Scientist: The target is a bacterial protein with a stress-response A/B barrel domain. Where does the nanobody sit on it?

Colleague: Mainly on a loop, with a helix alongside. All structures and binding effects here are computed, not measured.

Scientist: The target sequence is MIRHIVAWNFREEFSEEENKKYAEEIKRELENLKNLIDGIVSLEVLIKPMFSSDADILLDSVFVSEEAYKAYQTHPEHVRVGTDIVRPRTCNRRCLDFYVNE

The starting nanobody, numbered sequentially, is EVQLQASGGGFVQPGGSLRLSCAASGSIRSFNSIGWFRQAPGKEREFVSAIRSRGLGISYYADSVKGRFTISRDNSKNTVYLQMNSLRAEDTATYYCAPANSYRSPGDPDYWGQGTQVTVSS

The two are predicted to dock like this:
């Protein structure tokens, strides 16, 4: 299995009110990929950081295999959400990909 | 590079109010969070409140101050405020503002700078 963790910050040009809307939309759209793409064991988006967090938004996902993860990366629904929803509203992307005990 | 300076302390009677200011020498958005910490004589420095300087602007409070203290920020002035209401004798302390990276207090004196004294006494 593959664990895929991504962290972002909001872009500086947006207001707090805008970022509240964007956080909810990012969470909804990314989590809905579980319903649209095969091979996702779990996918959760966290939008309520502790004050100590470096990041504003966290994606925590697990894929059944490396093959499933590769297919996810190029899947049209993932590309759409990344291009139209996430990237226009976020910055400072950090990614942690790990093999999970198997 | 960006420094934080606490001010606005004073003497007040129990039940009174004070507003503390934390002025930054540059953009407060250079920090993820700015927090208030306090230290009474003979006690360890403790967390009081924090606010996210970016993103959603979420506020955090120690249980001992919830409902009495309100943290806020003014990005145009690069300043964070702590409105302290219903003050009690146990709120007497030196108050510091600093980057809020942890509930734990770093030992470096330069991290804290000078604080502002709040004294609650009849």
């Amino acid at each position: 299995m593959i664990r895929h963790i991504v962290a972002w910050n909001f872009r500086e040009e947006f207001s707090e009110e805008e970022n509240k809307k964007y956080a909810e939309e990012i969470k909804r759209e990314l989590e809905n990929l579980k319903n649209l793409i095969d091979g996702i064991v779990s996918l959760e988006v966290l939008i309520k950081p502790m004050f100590s967090s470096d990041a504003d938004i966290l994606l925590d996902s697990v894929f059944v295999s490396e093959e499933a993860y590769k297919a996810y990366q190029t899947h049209p629904e993932h590309v759409r959400v990344g291009t139209d929803i996430v990237r226009p509203r976020t910055c400072n992307r950090r990614c942690l990909d790990f093999y999970v005990n198997e | 590079e960006v420094q934080l300076q606490a001010s606005g302390g004073g003497f007040v009677q129990p039940g009174g109010s004070l507003r503390l200011s934390c002025a930054a020498s540059g953009s407060i958005r250079s920090f993820n969070s700015i927090g208030w910490f306090r230290q009474a004589p003979g006690k360890e420095r403790e967390f009081v409140s924090a606010i996210r300087s970016r993103g959603l602007g979420i506020s955090y409070y120690a249980d001992s101050v919830k409902g009495r203290f309100t943290i806020s920020r003014d990005n145009s002035k690069n300043t964070v405020y702590l409105q302290m209401n219903s003050l009690r004798a146990e709120d007497t302390a030196t108050y510091y503002c600093a980057p809020a990276n942890s509930y734990r207090s770093p030992g470096d004196p330069d991290y804290w700078g000078q604080g502002t004294q709040v004294t609650v006494s009849s």

Our first parent, meaning the best design so far, has Asn32 in CDR1, hydrogen-bonded to target Asp54. Does Asn32Lys bind more tightly?

Colleague: No, about as tightly, by prediction. Lysine forms a salt bridge with Asp54 and a hydrogen bond to the target's Ser52 backbone, perhaps just repaying the cost of shedding water.

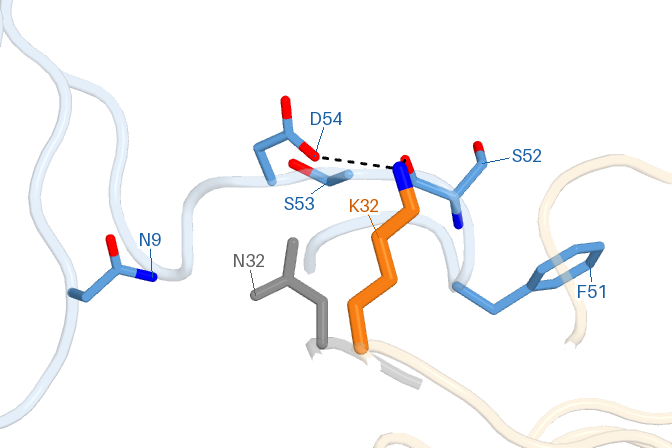
Asn32Lys near target Ser52 and Asp54, with the old side chain gray, the new orange and the target blue. Here and below, any dashes link polar atoms that lie close in one sampled model; the text goes by what most predictions agree on, which may be fewer bonds.

Scientist: Binder Ile58 in CDR2 rests on target Pro49. What happens to binding with Ile58Thr?

Colleague: It likely goes down. No reliable pose emerges, so the cause is unclear.

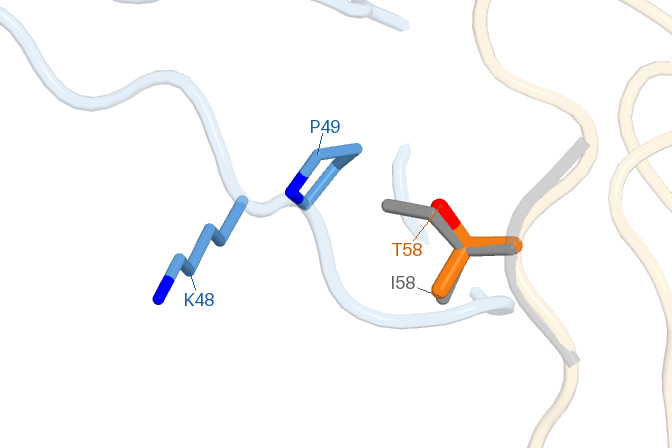
Ile58Thr near target Lys48 and Pro49.

Scientist: Binder Arg54 in CDR2 grazes target Asn9 and Asp56, and Asn101 in CDR3 grazes target Ser52. Gain, loss or no change from Arg54Tyr with Asn101Ser?

Colleague: A large predicted loss, with no dependable pose. Such faint original contacts don't explain it.

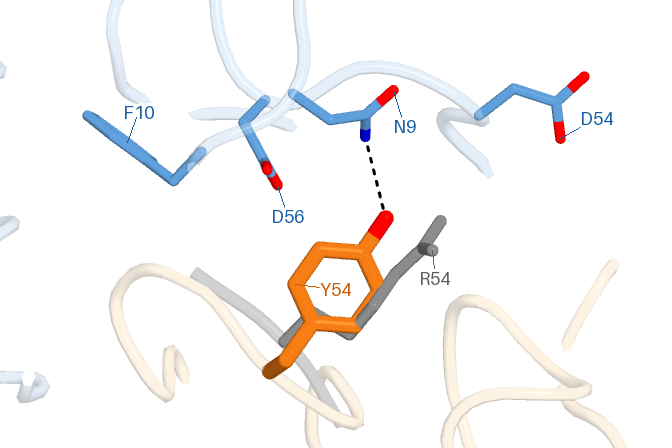
Arg54Tyr near target Asn9 and Asp56.

Scientist: Binder Arg52 in CDR2 hydrogen-bonds to the target loop's backbone and pairs with Asp56. Binder Ser33 bonds to target Phe51's backbone, and Arg29 brushes target Glu12. Do Arg29Lys, Ser33Gly, Arg52Pro and Ile58Val improve recognition?

Colleague: No, predicted recognition worsens sharply, and placement is uncertain. Proline and glycine cannot supply those side-chain hydrogen bonds, a plausible cause, though no edit is isolated.

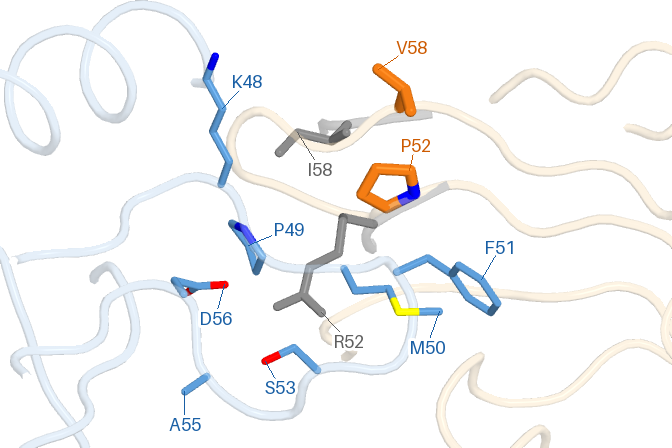
Arg52Pro and Ile58Val near target Pro49, Phe51 and Asp56.

Scientist: Is Asn32Leu with Ile58Asp, changing the partners of target Asp54 and Pro49, predicted to be the better binder?

Colleague: No, predicted comparable. Leu32 still leans on Asp54, Asp58 hardly reaches Pro49, and binder Gly55 gains a backbone hydrogen bond to target Asn19. That may compensate, and it suggests polarity alone doesn't explain the threonine result.

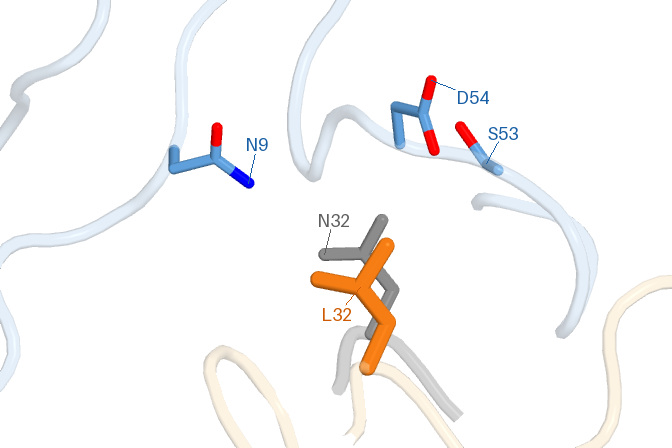
Asn32Leu near target Asn9 and Asp54.

Scientist: Does Arg54Pro, replacing the arginine that skims target Asn9 and Asp56, improve complementarity?

Colleague: No, modelled binding is about unchanged. Proline skims target Glu12 and Glu16. Among other shifts, binder Gly55 bonds to target Asn19, while framework Arg73 loses its salt bridge to target Glu16. The trades appear to cancel.

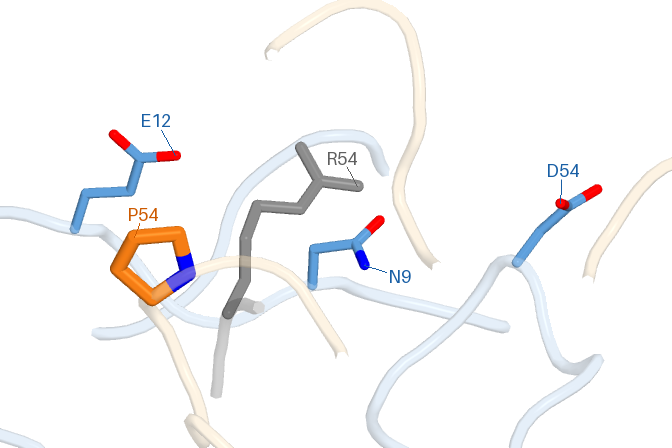
Arg54Pro near target Asn9 and Glu12.

Scientist: Binder Ser33, Ala50 and Ala100 surround target Phe51, with Ile58 on Pro49. Does combining Ser33Val, Ala50Leu, Ile58Asn and Ala100Leu tighten binding?

Colleague: No, it is predicted far weaker, without a trustworthy pose. Enlarging three small residues may crowd out the phenyl ring, though the blame can't be divided.

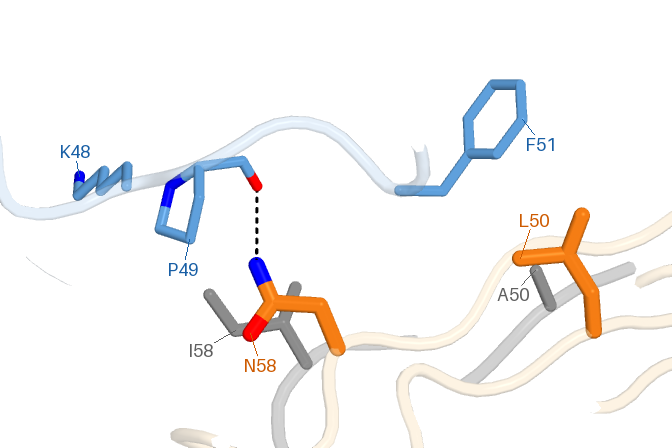
Ile58Asn and Ala50Leu near target Pro49 and Phe51.

Scientist: Binder Gly57 and Asn101 lightly touch target Glu16 and Ser52, Ile58 meets Pro49, and Tyr103 in CDR3 covers target Met50 and Phe51. What happens with Gly57Ala, Ile58Leu, Asn101Asp and Tyr103Trp?

Colleague: Binding likely stays put. Leu58 keeps Pro49, Trp103 keeps Phe51 but not Met50, and Asp101 has no stable partner. Preserving the main hydrophobic contacts may suffice.

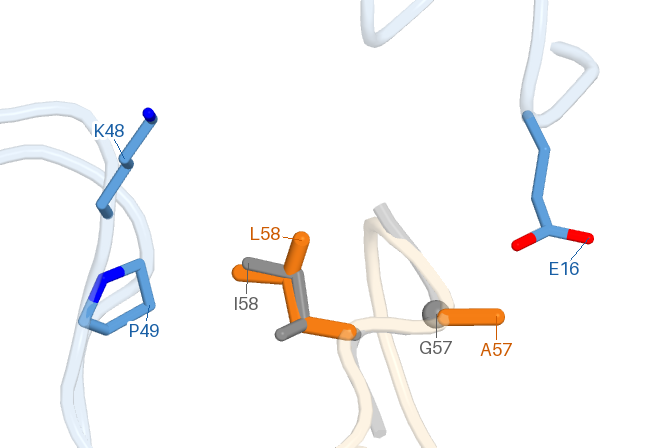
Ile58Leu and Gly57Ala near target Pro49 and Glu16.

Scientist: Binder Ser33 lies against target Phe51 and bonds to its backbone. Gain, loss or no change from Ser33Val alone?

Colleague: A predicted loss, with the pose unresolved. Valine lacks the hydroxyl and adds a branch, so it probably forfeits the bond and fits poorly.

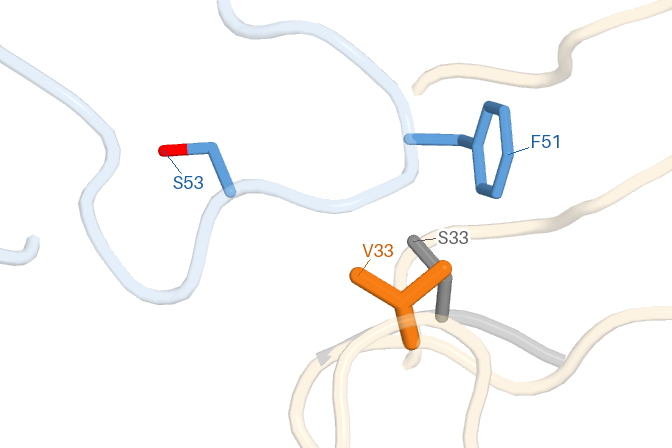
Ser33Val near target Phe51 and Ser53.

Scientist: Binder Leu56 in CDR2 nestles against target Phe10, Asn19 and Lys20, while Asn32 holds target Asp54. Do Asn32His and Leu56Ser improve recognition?

Colleague: No, predicted recognition falls steeply, and no convincing pose remains. Position 32 has tolerated other changes, so I suspect the lost leucine packing, although histidine could contribute.

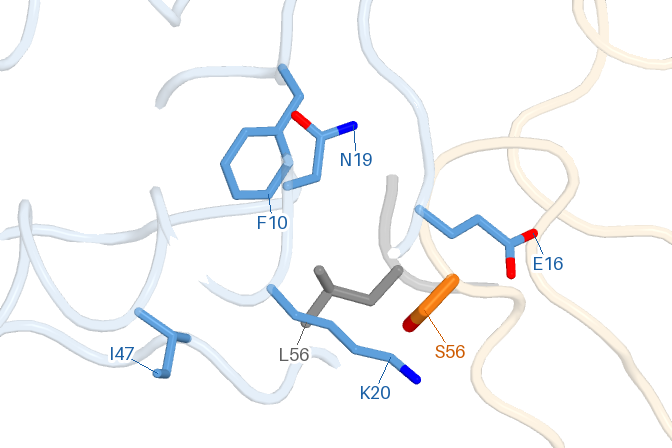
Leu56Ser, overlaid on the earlier pose, near target Phe10, Asn19 and Lys20.

Scientist: Binder Ile58 touches target Pro49, Ala100 and Tyr103 touch Phe51, and Pro109 has no steady partner. Is the variant with Ile58Tyr, Ala100Pro, Tyr103Trp and Pro109Lys the better binder?

Colleague: Yes, predicted better, and all four edits enter the parent. Tyr58 spans target Lys48 and Pro49, Pro100 meets target Ser52, Trp103 lies on Phe51, and Lys109 stays free. Broader aromatic packing may help, but no edit earns the credit alone.

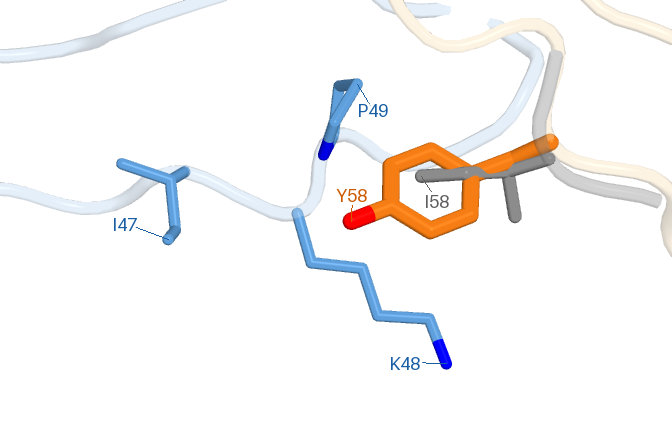
Ile58Tyr near target Lys48 and Pro49.

Scientist: Binder Asn32 now bonds to target Asp54's backbone, and Leu56 still meets Phe10, Asn19 and Lys20. Do Asn32Arg and Leu56Phe improve complementarity?

Colleague: No, computed binding worsens. Arg32 forms a salt bridge with Asp54, and Phe56 adds target Glu16 to leucine's contacts. Those additions don't explain the decline; the bulkier residues may fit with strain.

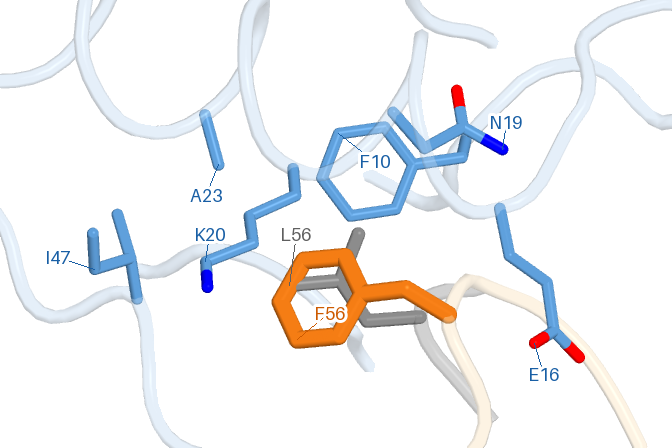
Leu56Phe near target Phe10, Glu16, Asn19 and Lys20.

Scientist: Binder Arg29 now pairs with target Glu12, and Tyr58 covers Lys48 and Pro49. Does Arg29Tyr with Tyr58Arg bind more tightly?

Colleague: No, much less tightly in the prediction, with no settled pose. A salt bridge is removed and a positive charge replaces the ring beside target Lys48; either could hurt.

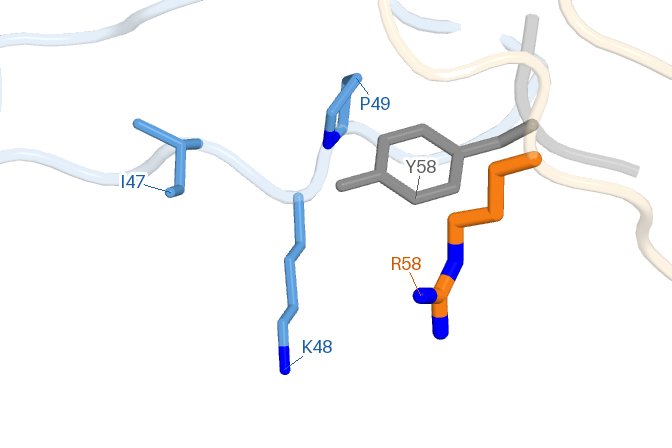
Tyr58Arg near target Lys48 and Pro49.

Scientist: What happens with Asn32Thr, at the residue bonded to target Asp54's backbone?

Colleague: Binding likely holds level. Threonine touches Asp54 without that bond, and binder Arg29 gains one to target Glu12's backbone. The asparagine's bond seems dispensable.

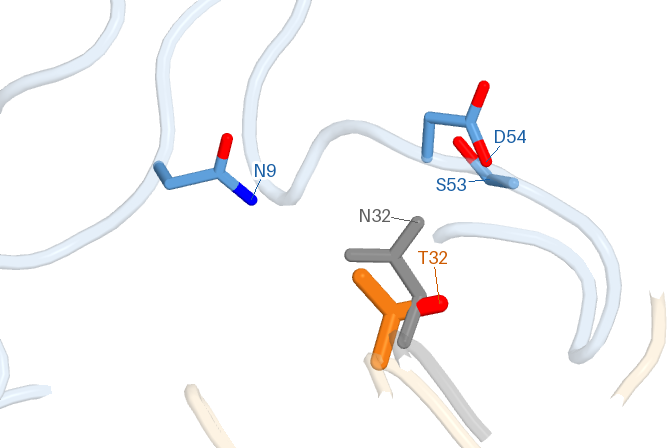
Asn32Thr near target Ser53 and Asp54.

Scientist: Binder Arg52 bonds to the backbone of target Met50, Phe51, Ser53 and Ala55, and pairs with Asp56. Gain, loss or no change from Arg52Lys?

Colleague: A predicted gain, so it joins the parent. Lysine keeps the first three bonds and lies against Phe51, giving up the Ala55 bond and salt bridge. Binder Gly55 bonds to target Asn19, Leu56 reaches Pro49, and Tyr58 trades Lys48 for Lys20. The compact ammonium group may let CDR2 settle better.

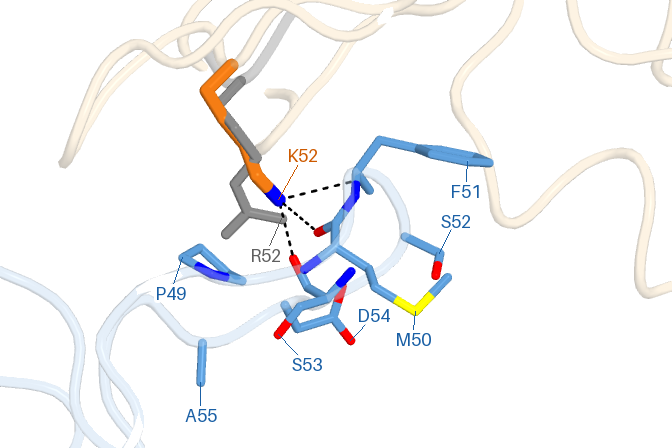
Arg52Lys near target Met50, Phe51 and Ser53.

Scientist: Binder Arg54 and Gly57 brush target Glu12 and Glu16, Gly55 bonds to Asn19, and Arg104 in CDR3 bonds to target Ser52. Do Arg54His, Gly55Leu, Gly57Asp and Arg104Val improve recognition?

Colleague: No, predicted recognition is far worse, and the pose is unreliable. Replacing both glycines could distort CDR2, aspartate could repel Glu16, and valine cannot make arginine's bond. These possibilities remain entangled.

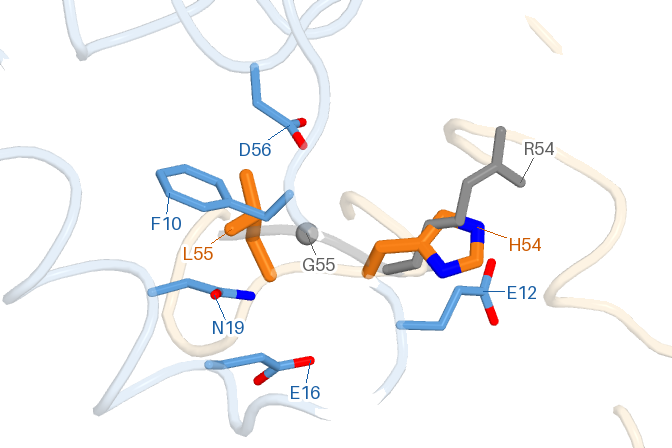
Gly55Leu and Arg54His, overlaid on the earlier pose, near target Glu12, Glu16 and Asn19.

Scientist: Binder Ser102 and Asp108 in CDR3 make no lasting target contact. Is Ser102Ala with Asp108Asn the better binder?

Colleague: Yes, predicted better, and both carry forward. Neither new residue has a steady partner, so contacts don't explain it. CDR3's shape may change, or removing a negative charge may suit this acidic site.

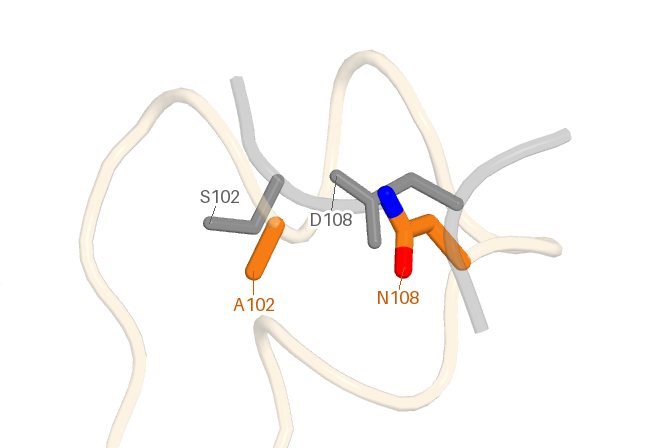
Ser102Ala and Asp108Asn, with no target residue close enough to draw.

Scientist: Binder Gly57 grazes target Glu16, and Tyr58 lies on Lys20 and Pro49. Do Gly57Ala and Tyr58Leu improve complementarity?

Colleague: No, modelled binding worsens greatly. Ala57 still grazes Glu16, but Leu58 has no stable contact, and binder Lys52 loses its bond to target Met50. Both residues appeared in an earlier neutral variant, so this parent may depend more on the ring's reach or glycine's flexibility.

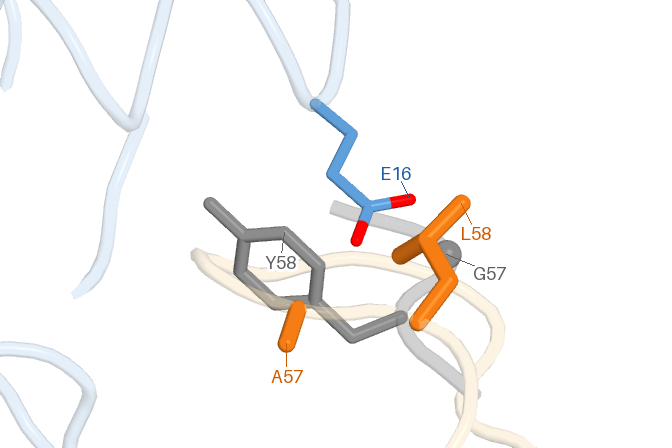
Tyr58Leu and Gly57Ala near target Glu16, with the old binder overlaid on the new pose.

Scientist: Binder Arg104 now forms a salt bridge with target Asp54. Does Arg104Leu, together with Gly57Ala beside target Glu16, bind more tightly?

Colleague: No, it is predicted to bind far less tightly. Leu104 has no steady partner, binder Lys52 loses its bonds to target Met50 and Phe51, and Tyr58 leaves target Lys20. The missing salt bridge is a likely cause, but Gly57Ala is shared with the previous variant and may also unsettle CDR2.

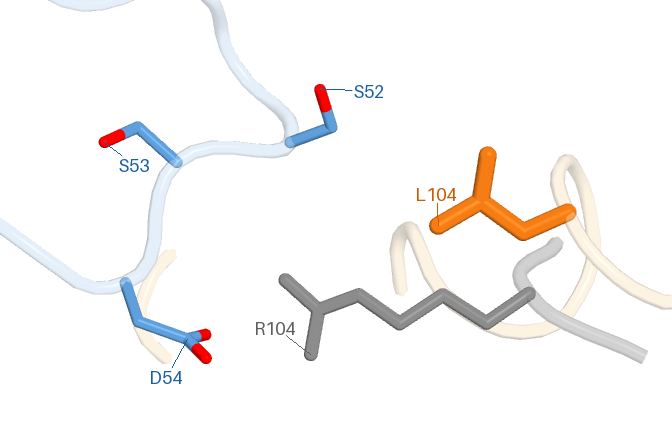
Arg104Leu near target Ser52 and Asp54.

Scientist: Which design comes out best overall?

Colleague: The one carrying Arg52Lys, Ile58Tyr, Ala100Pro, Ser102Ala, Tyr103Trp, Asp108Asn and Pro109Lys. It is predicted to bind far better than the start, with moderate confidence in its interface. Its sequence is EVQLQASGGGFVQPGGSLRLSCAASGSIRSFNSIGWFRQAPGKEREFVSAIKSRGLGYSYYADSVKGRFTISRDNSKNTVYLQMNSLRAEDTATYYCAPPNAWRSPGNKDYWGQGTQVTVSS

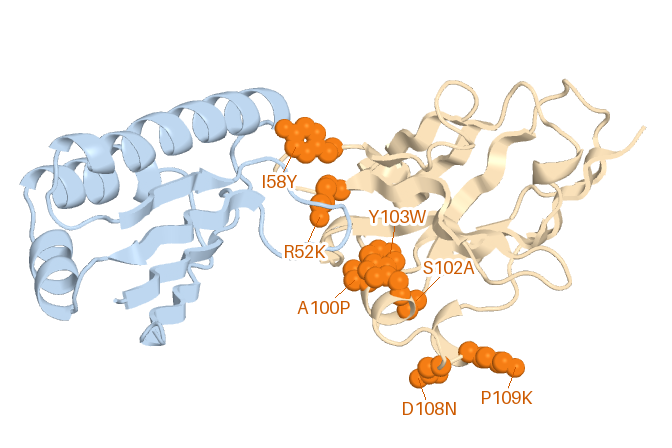
The final complex, with the target pale blue, the binder pale orange and the changed side chains as orange spheres.

Scientist: So what does this target want from a binder?

Colleague: The predictions favor enclosing target Phe51 with the binder's aromatic Phe37, Phe47, Tyr60 and Trp103 and its small Ala50, while binder Ser33, Lys52 and Tyr60 hydrogen-bond to the target loop's backbone. Toward the helix, they favor binder Leu56 against target Phe10, Asn19 and Lys20, and Tyr58 spanning target Lys20 and Pro49. Binder Arg73 and Arg104 supply positive charges for target Glu16 and Asp54.

Binder position 32 is fairly forgiving, but a salt bridge there brings no predicted gain. The predictions argue against valine at binder position 33 and, less certainly because edits came together, against crowding target Phe51, resizing binder Leu56, removing Tyr58 or Arg104, or replacing the CDR2 glycines at 55 and 57.